Editing a nanobody against a ribonuclease J C-terminal domain-containing protein

The target is a ribonuclease J C-terminal domain-containing protein from the Parcubacteria group.

Target sequence: MVDGLGIGDVGEVVLRDRHMLARDGMFVIVVVIDRKTGQVKGSPDIISRGFVYLRESKELLRDTRRKVIEIVNRAASSGGTVNWSYIKDEIRNKIGQFLYTKTKRRPIILPVIIEV

Starting nanobody, numbered sequentially along the chain: QVQLVESGGGLVQAGGSLRLSCAASGFTLDLYIMHWYRQAPGKEREWVAAIIMHINRKHYADSVKGRFTISRDNAKNTVYLQMNSLKPEDTAVYYCNVQLFEGSTGAKNYWGQGTQVTVSA

Predicted complex (target, then binder):
């Protein structure tokens, strides 16, 4: 096991991170954004790996896409230069909490922004 | 070791067509995103197209939509960019990029060396 360092108990965090990949998996969320408007183009693509699925996974993905769109578009409405690092953090935090509330799982959230 | 090798560039007259290839090797993951970028002299690198391999989802820049088509040959682990109705503004070095999602740390990006496309008026 790689002795990776995390927040809090080092051994516990390393095991939790690796355990989350084996147990809770990850969500790759691809968002295409119009450079001129900062608005989401189309629908975000969501790819899950190792996430414990449920029969309701299509509805969960639909709701997740909707929330991602809301996060990005709200940030774009503030005007000025868009901070993509901030938006990625917002996606991680809010989508992470949403998925936990619905599923009791904590997958790793990997946002990807394609600015067109 | 991840390697991307672009080919198919060249000199073509406006209105013509070219097909670029990106041969990928050195990874076994089935979840990755392949991109085409281009860079004209004196300009910043510009995103052109992407294909999300797991779900076969394709995206294009507005400047090329309707003229360019990204595709994949699953058997050859090769991604193509079919470029039709070429314009002098399409002149650039075209780069292939792959985003691999390895482990828990996020995406790693790998780049090819590029292939020159020159469109004469």
């Amino acid at each position: 096991m790689v002795d990776g360092l995390g927040i809090g108990d080092v051994g516990e965090v390393v095991l939790r991170d690796r355990h989350m990949l084996a147990r809770d998996g990850m969500f790759v969320i691809v968002v295409v954004i119009d450079r001129k408007t900062g608005q989401v183009k189309g629908s975000p693509d969501i790819i899950s790996r190792g996430f414990v699925y449920l029969r309701e996974s299509k509805e969960l993905l639909r709701d997740t896409r909707r929330k991602v769109i809301e996060i990005v578009n709200r940030a774009a409405s503030s005007g000025g230069t868009v901070n993509w690092s901030y938006i990625k953090d917002e996606i991680r935090n809010k989508i992470g909490q949403f998925l936990y509330t619905k599923t009791k799982r904590r997958p790793i959230i990997l946002p990807v922004i394609i600015e067109v | 070791q991840v390697q991307l090798v672009e080919s198919g560039g060249g000199l073509v007259q406006a209105g013509g067509s070219l097909r670029l290839s990106c041969a990928a090797s050195g990874f076994t993951l089935d979840l990755y995103i392949m991109h085409w970028y281009r860079q004209a002299p004196g300009k910043e690198r510009e995103w052109v197209a992407a294909i999300i391999m797991h779900i076969n989802r394709k995206h294009y820049a507005d400047s090329v939509k309707g003229r360019f088509t990204i595709s994949r040959d699953n058997a050859k682990n090769t991604v193509y960019l079919q470029m039709n109705s070429l314009k002098p503004e399409d002149t650039a070095v075209y780069y292939c990029n792959v985003q691999l999602f390895e482990g828990s740390t996020g995406a790693k990006n790998y780049w090819g060396q590029g292939t020159q496309v020159t469109v004469s008026a």

All structures and binding outcomes here are computed predictions, and none has been measured.

Design 1 makes the binder edits Leu31Arg, Ile52Phe and Arg57Lys. Leu31 in CDR1 rests on target Ile47 and Arg49. In CDR2, Ile52 touches target Val30, Asp45 and Ile47, and Arg57 forms a salt bridge with that aspartate. With these edits, the binder is expected to bind far less tightly, so the start remains the incumbent, the best design so far and the base for further edits. No reliable pose emerges to explain why.

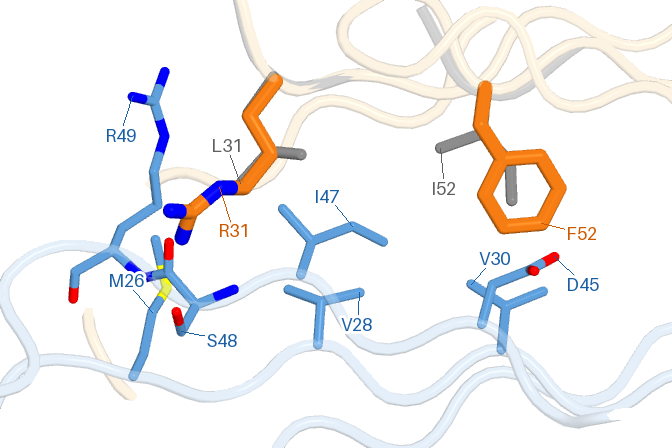
Ile52Phe and Leu31Arg are overlaid on the earlier pose near target Val30, Ile47 and Arg49, with old side chains gray, new ones orange and target residues blue. These views use one predicted model apiece and draw its polar contacts as dashes; only those that persist from model to model count as bonds in the text.

Design 2 pairs Ile52Lys, beside target Val30 and Ile47, with Gly103Tyr in CDR3, where glycine has no steady contact. This variant is likely far looser than the incumbent. Its placement is uncertain, but burying lysine's charge among hydrophobic side chains could be costly.

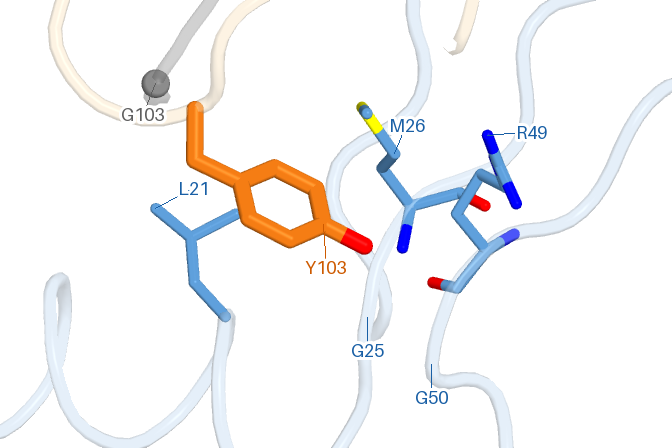
Gly103Tyr is overlaid on the earlier pose near target Gly25, Met26 and Arg49.

Design 3 combines Leu31Tyr, Ile33Trp and Ser104Asn. Leu31 lies on target Ile47 and Arg49, Ile33 grazes target Val30 and Val112, and Ser104 meets target Ile108. Following these edits, predicted binding is greatly reduced. The binder cannot be placed confidently, so crowding by the new CDR1 aromatic rings is only a possibility.

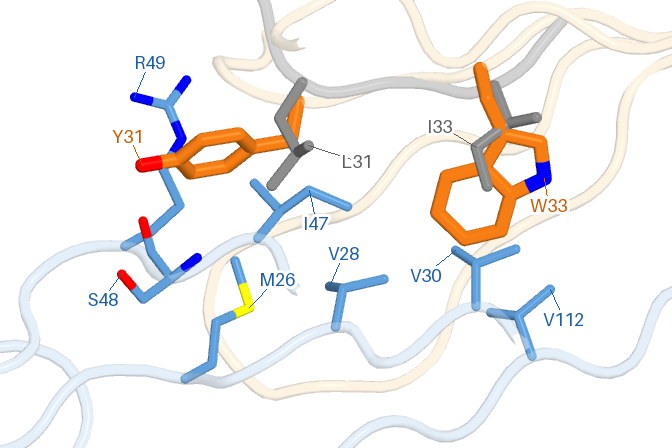
Leu31Tyr and Ile33Trp are overlaid on the earlier pose near target Val30, Ile47 and Val112.

Design 4 changes CDR3 through Gln99Glu, Glu102Asp and Ser104Phe. Gln99 brushes target Val112, Glu102 has no steady partner, and Ser104 touches target Ile108. With these edits, the binder is expected to bind more tightly and becomes the incumbent. The pose shifts: Glu99 settles against target Val112, Asp102 skims target Met26 and Leu110, and Phe104 holds no lasting contact. The loop may sit better overall, but no single edit can take the credit.

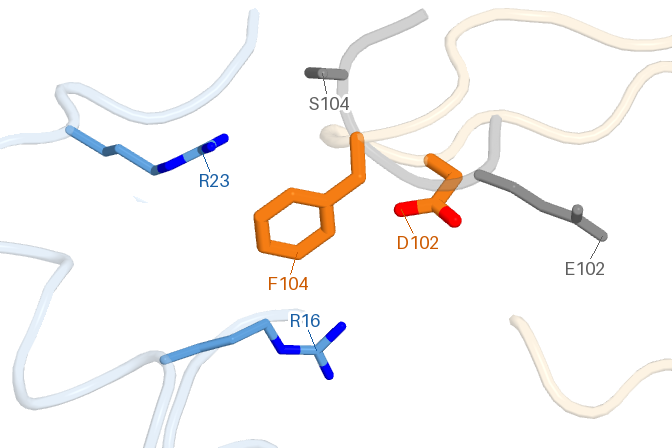
Ser104Phe and Glu102Asp appear with target Arg16 and Arg23, the old binder overlaid on the new pose.

Design 5 introduces Leu31Val and Gly103Met. Leu31 now contacts target Val28, Ile47 and Arg49, while Gly103 only grazes target Met26 and Ile108. This variant is likely tighter than the incumbent and replaces it. Val31 keeps target Ile47 and Arg49, and Met103 lies against target Gly25, Met26 and Arg49. Methionine's flexible, nonpolar chain may cover surface that glycine leaves open, offsetting the loss of binder His35's contact with target Ile114 and His59's hydrogen bond to target Asp45. Valine may also contribute.

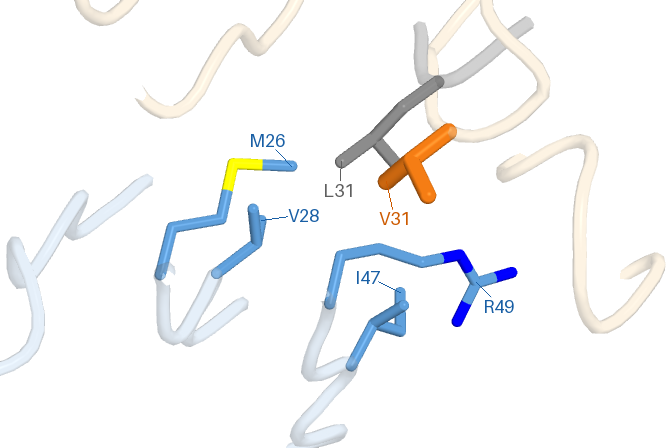
Leu31Val is shown with target Met26, Val28, Ile47 and Arg49.

Design 6 tries Asn56Asp in CDR2 and Asn109Ser in CDR3, where neither asparagine steadily touches the target. Following these edits, predicted binding is essentially unaltered, and the incumbent stays. The replacements also lack steady contacts, which probably explains the tie. Elsewhere, binder His35 regains target Ile114 as Glu99 leaves target Val112.

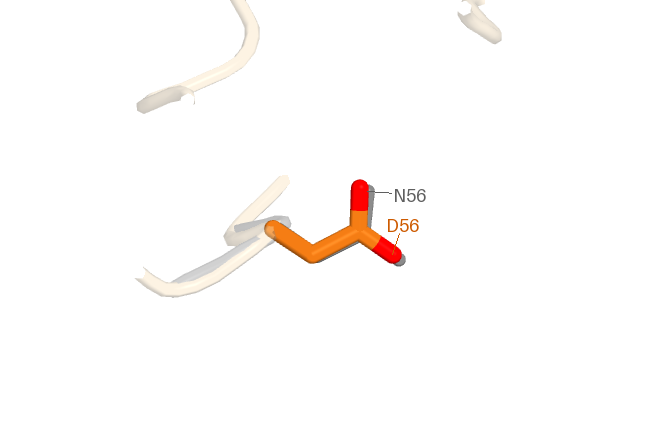
Asn56Asp is shown with no target residue near enough to draw.

Design 7 makes Glu99Phe and Asp102Gly. Glu99 rests on target Val112, and Asp102 brushes target Met26 and Leu110. With these edits, the binder is expected to bind far less tightly. Phe99 still reaches Val112, but the pose moves, separating binder Ile33, His54 and Met103 from target Val112, Ile47 and Gly25, respectively. Exchanging two acids for a bulky ring and a flexible glycine may unsettle CDR3.

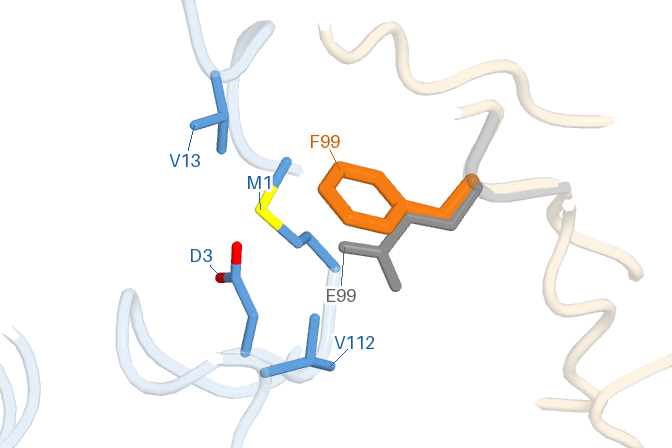
Glu99Phe appears with target Met1, Val13 and Val112, the old binder overlaid on the new pose.

Design 8 combines Arg57Phe, Glu99Pro and Phe104Trp. Arg57 pairs with target Asp45, Glu99 touches target Val112, and Phe104 now leans on target Arg23. This variant is likely far looser than the incumbent. There is no dependable pose, though phenylalanine cannot keep the salt bridge and proline may distort the backbone.

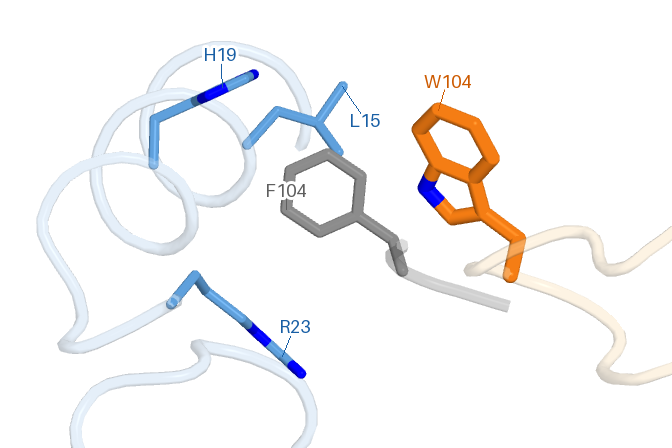
Phe104Trp is overlaid on the earlier pose near target Leu15, His19 and Arg23.

Design 9 introduces His54Phe, Glu99Ile and Met103Leu. His54 in CDR2 touches target Ile47 and hydrogen-bonds to target Arg49. Glu99 meets target Val112, and Met103 covers target Gly25, Met26 and Arg49. Following these edits, predicted binding is greatly reduced. In a shifted pose, Ile99 has no steady contact, while Phe54 and Leu103 both lose Arg49 but keep their other partners. A weaker hold on that arginine plausibly contributes.

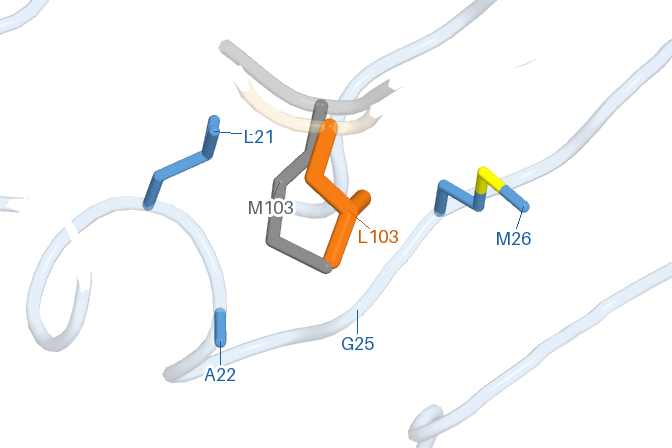
Met103Leu appears with target Gly25 and Met26, the old binder overlaid on the new pose.

Design 10 makes Leu29Ser, His54Glu and Leu100Ile. Neither leucine has a steady target contact, whereas His54 engages target Ile47 and Arg49. With these edits, the binder is expected to bind more tightly and becomes the incumbent. Glu54 keeps Ile47 and forms a salt bridge with Arg49, while Ser29 and Ile100 stay off the interface. The charge pairing is the likeliest reason, although the other edits could affect loop shape.

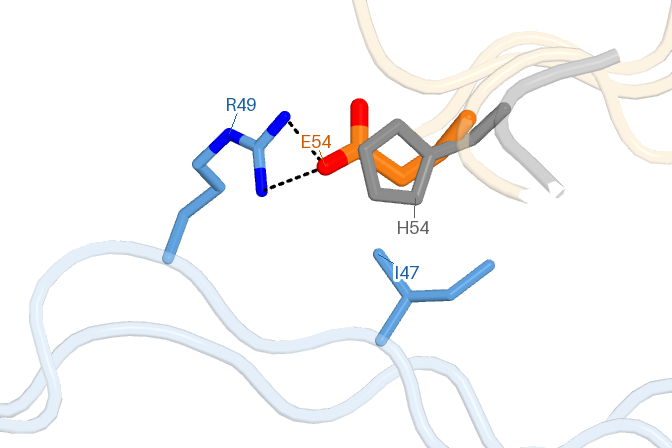
His54Glu is shown with target Ile47 and Arg49.

Design 11 tries Val31Leu, Met103Gly and Phe104Gly. Val31 touches target Met26, Ile47 and Arg49; Met103 spans target Ala22, Gly25, Met26 and Arg49; and Phe104 also meets Ala22. This variant is likely looser than the incumbent. Leu31 misses Met26 and both glycines merely skim the target, suggesting that lost packing is the cost.

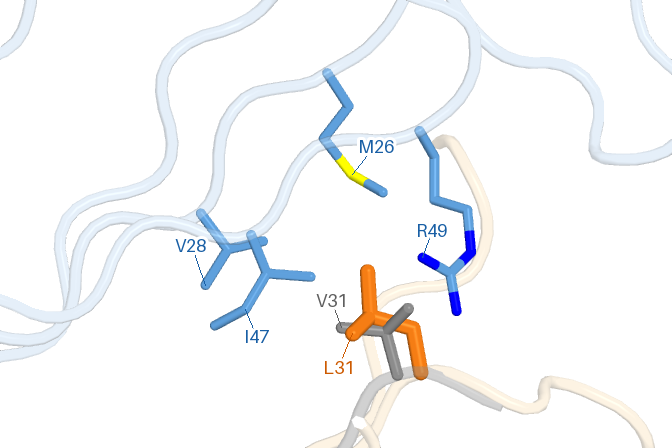
Val31Leu is shown with target Met26, Val28, Ile47 and Arg49.

Design 12 applies Met103Pro and Phe104Thr to the same CDR3 pair beside target Ala22. Following these edits, predicted binding is about the same, and the incumbent stays. Pro103 retains target Gly25 and Met26, while Thr104 just reaches target Arg23. Proline's compact ring may supply enough packing, and an aromatic residue at 104 appears dispensable here.

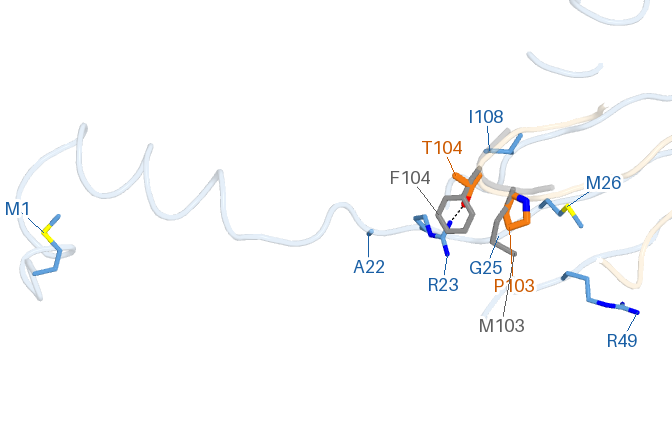
Met103Pro and Phe104Thr are shown with target Ala22, Arg23, Gly25 and Met26.

Design 13 pairs Val31Thr with Ile55Pro. Val31 sits among target Met26, Ile47 and Arg49, and Ile55 in CDR2 rests on target Asp45. With these edits, the binder is expected to bind less tightly. Thr31 hydrogen-bonds to Arg49 but loses Ile47, and Pro55 has no steady contact. Binder Glu54 also loses Ile47 and Met103 loses Arg49, although His59 regains its bond to Asp45. The added hydrogen bonds apparently do not repay the lost packing.

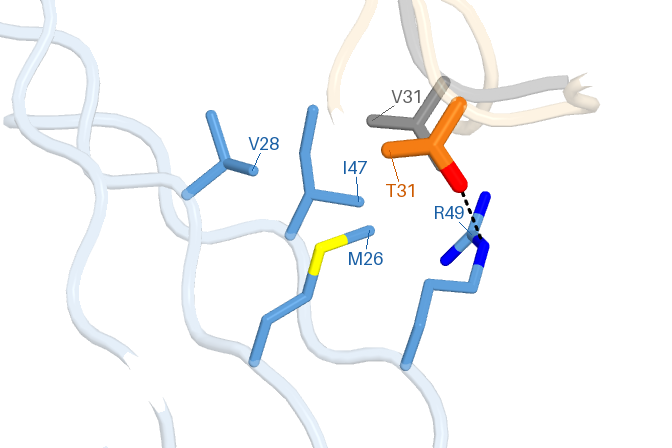
Val31Thr is shown with target Met26, Ile47 and Arg49.

Design 14 makes Arg57Ala and His59Phe in CDR2. Arg57 pairs with target Asp45, and His59 touches target Val32. This variant is likely looser than the incumbent. Phe59 preserves the Val32 contact, but Ala57 hardly reaches Asp45, pointing to the missing salt bridge as the probable cause.

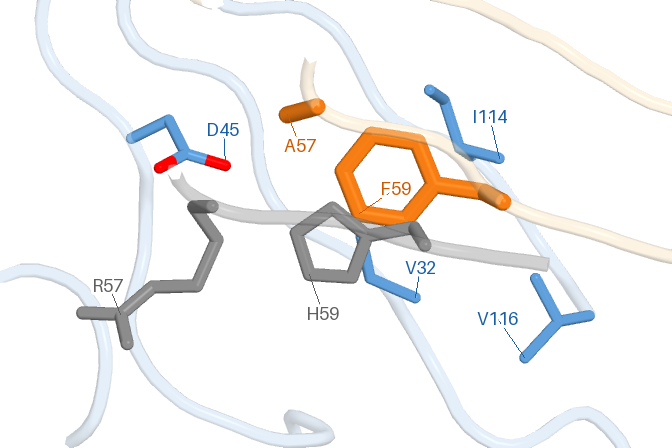
His59Phe and Arg57Ala are shown with target Val32, Asp45 and Ile114.

Design 15 introduces Asp102Trp and Gly106Phe in CDR3. Both old residues graze target Leu110, and Asp102 also brushes target Met26. Following these edits, predicted binding is greatly reduced. Both rings touch the target only lightly, while binder Ile52 gains target Ile47 and His59 bonds to target Asp45. These contacts do not explain the drop.

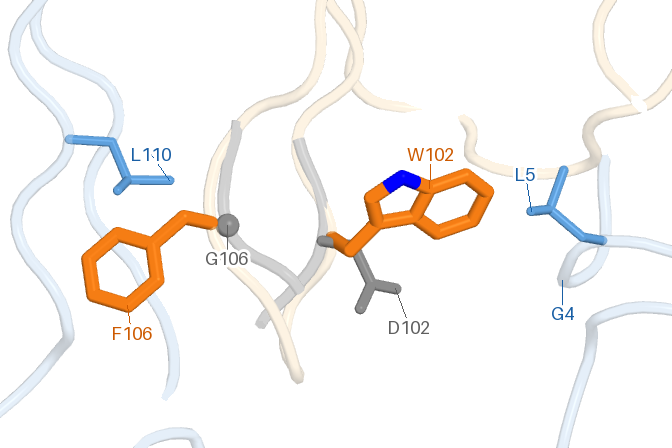
Asp102Trp and Gly106Phe appear with target Gly4, Leu5 and Leu110, the old binder overlaid on the new pose.

Design 16 combines Glu54Thr, Glu99Arg and Gly106Ser. Glu54 engages target Ile47 and Arg49, Glu99 meets target Val112, and Gly106 skims target Leu110. With these edits, the binder is expected to bind far less tightly. Thr54 keeps Ile47 but lacks the salt bridge, Arg99 lies near target Lys88, and Ser106 has no steady partner. Lost attraction and new repulsion between positive charges probably act together.

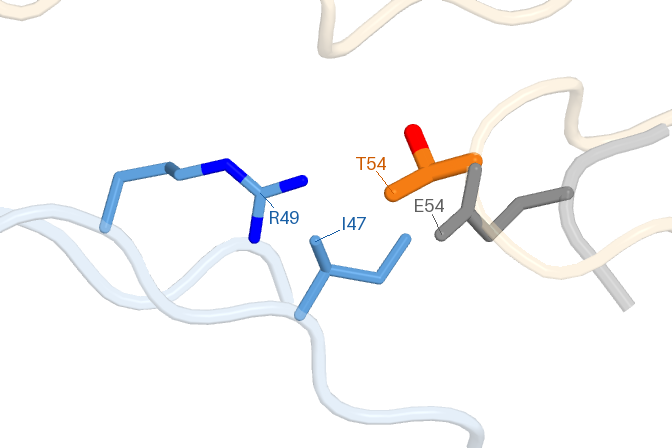
Glu54Thr is shown with target Ile47 and Arg49.

The overall best is design 10, predicted to bind far more tightly than the start. It carries Leu29Ser, Leu31Val, His54Glu, Gln99Glu, Leu100Ile, Glu102Asp, Gly103Met and Ser104Phe.

Final nanobody: QVQLVESGGGLVQAGGSLRLSCAASGFTSDVYIMHWYRQAPGKEREWVAAIIMEINRKHYADSVKGRFTISRDNAKNTVYLQMNSLKPEDTAVYYCNVEIFDMFTGAKNYWGQGTQVTVSA

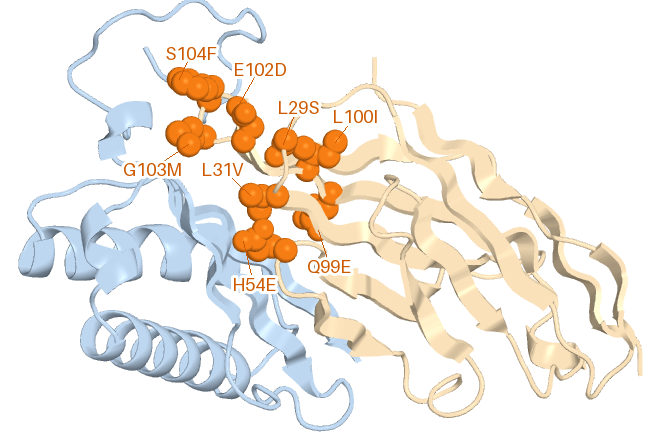
The final complex shows the target in pale blue and the binder in pale orange, with side chains that differ from the start as orange spheres.

The predictions favor a binder that covers the target's hydrophobic strands and pairs with the charges among them. Binder Phe101 lies on target Met26, Val28, Leu110 and Val112, and framework Trp47 on target Ile114, Glu115 and Val116, though neither is tested by an edit. Binder Ile33, Ile52, Ile55 and His59 extend the packing. Acidic Asp30 and Glu54 pair with target Arg49, and basic Arg57 with target Asp45.

They also favor a compact hydrophobic residue at binder position 31, one at 103 that reaches target Gly25 and Met26, and acids at 99 and 102. Every design replacing Glu99 is predicted to bind far more weakly, perhaps partly because target Lys88 is nearby. Edits to avoid break the salt bridges, strip CDR3 down to glycines, put a positive charge at 52 or 99, or add large rings at 31, 33, 52, 102 or 106. Because every design changes several residues, each of these preferences remains an inference.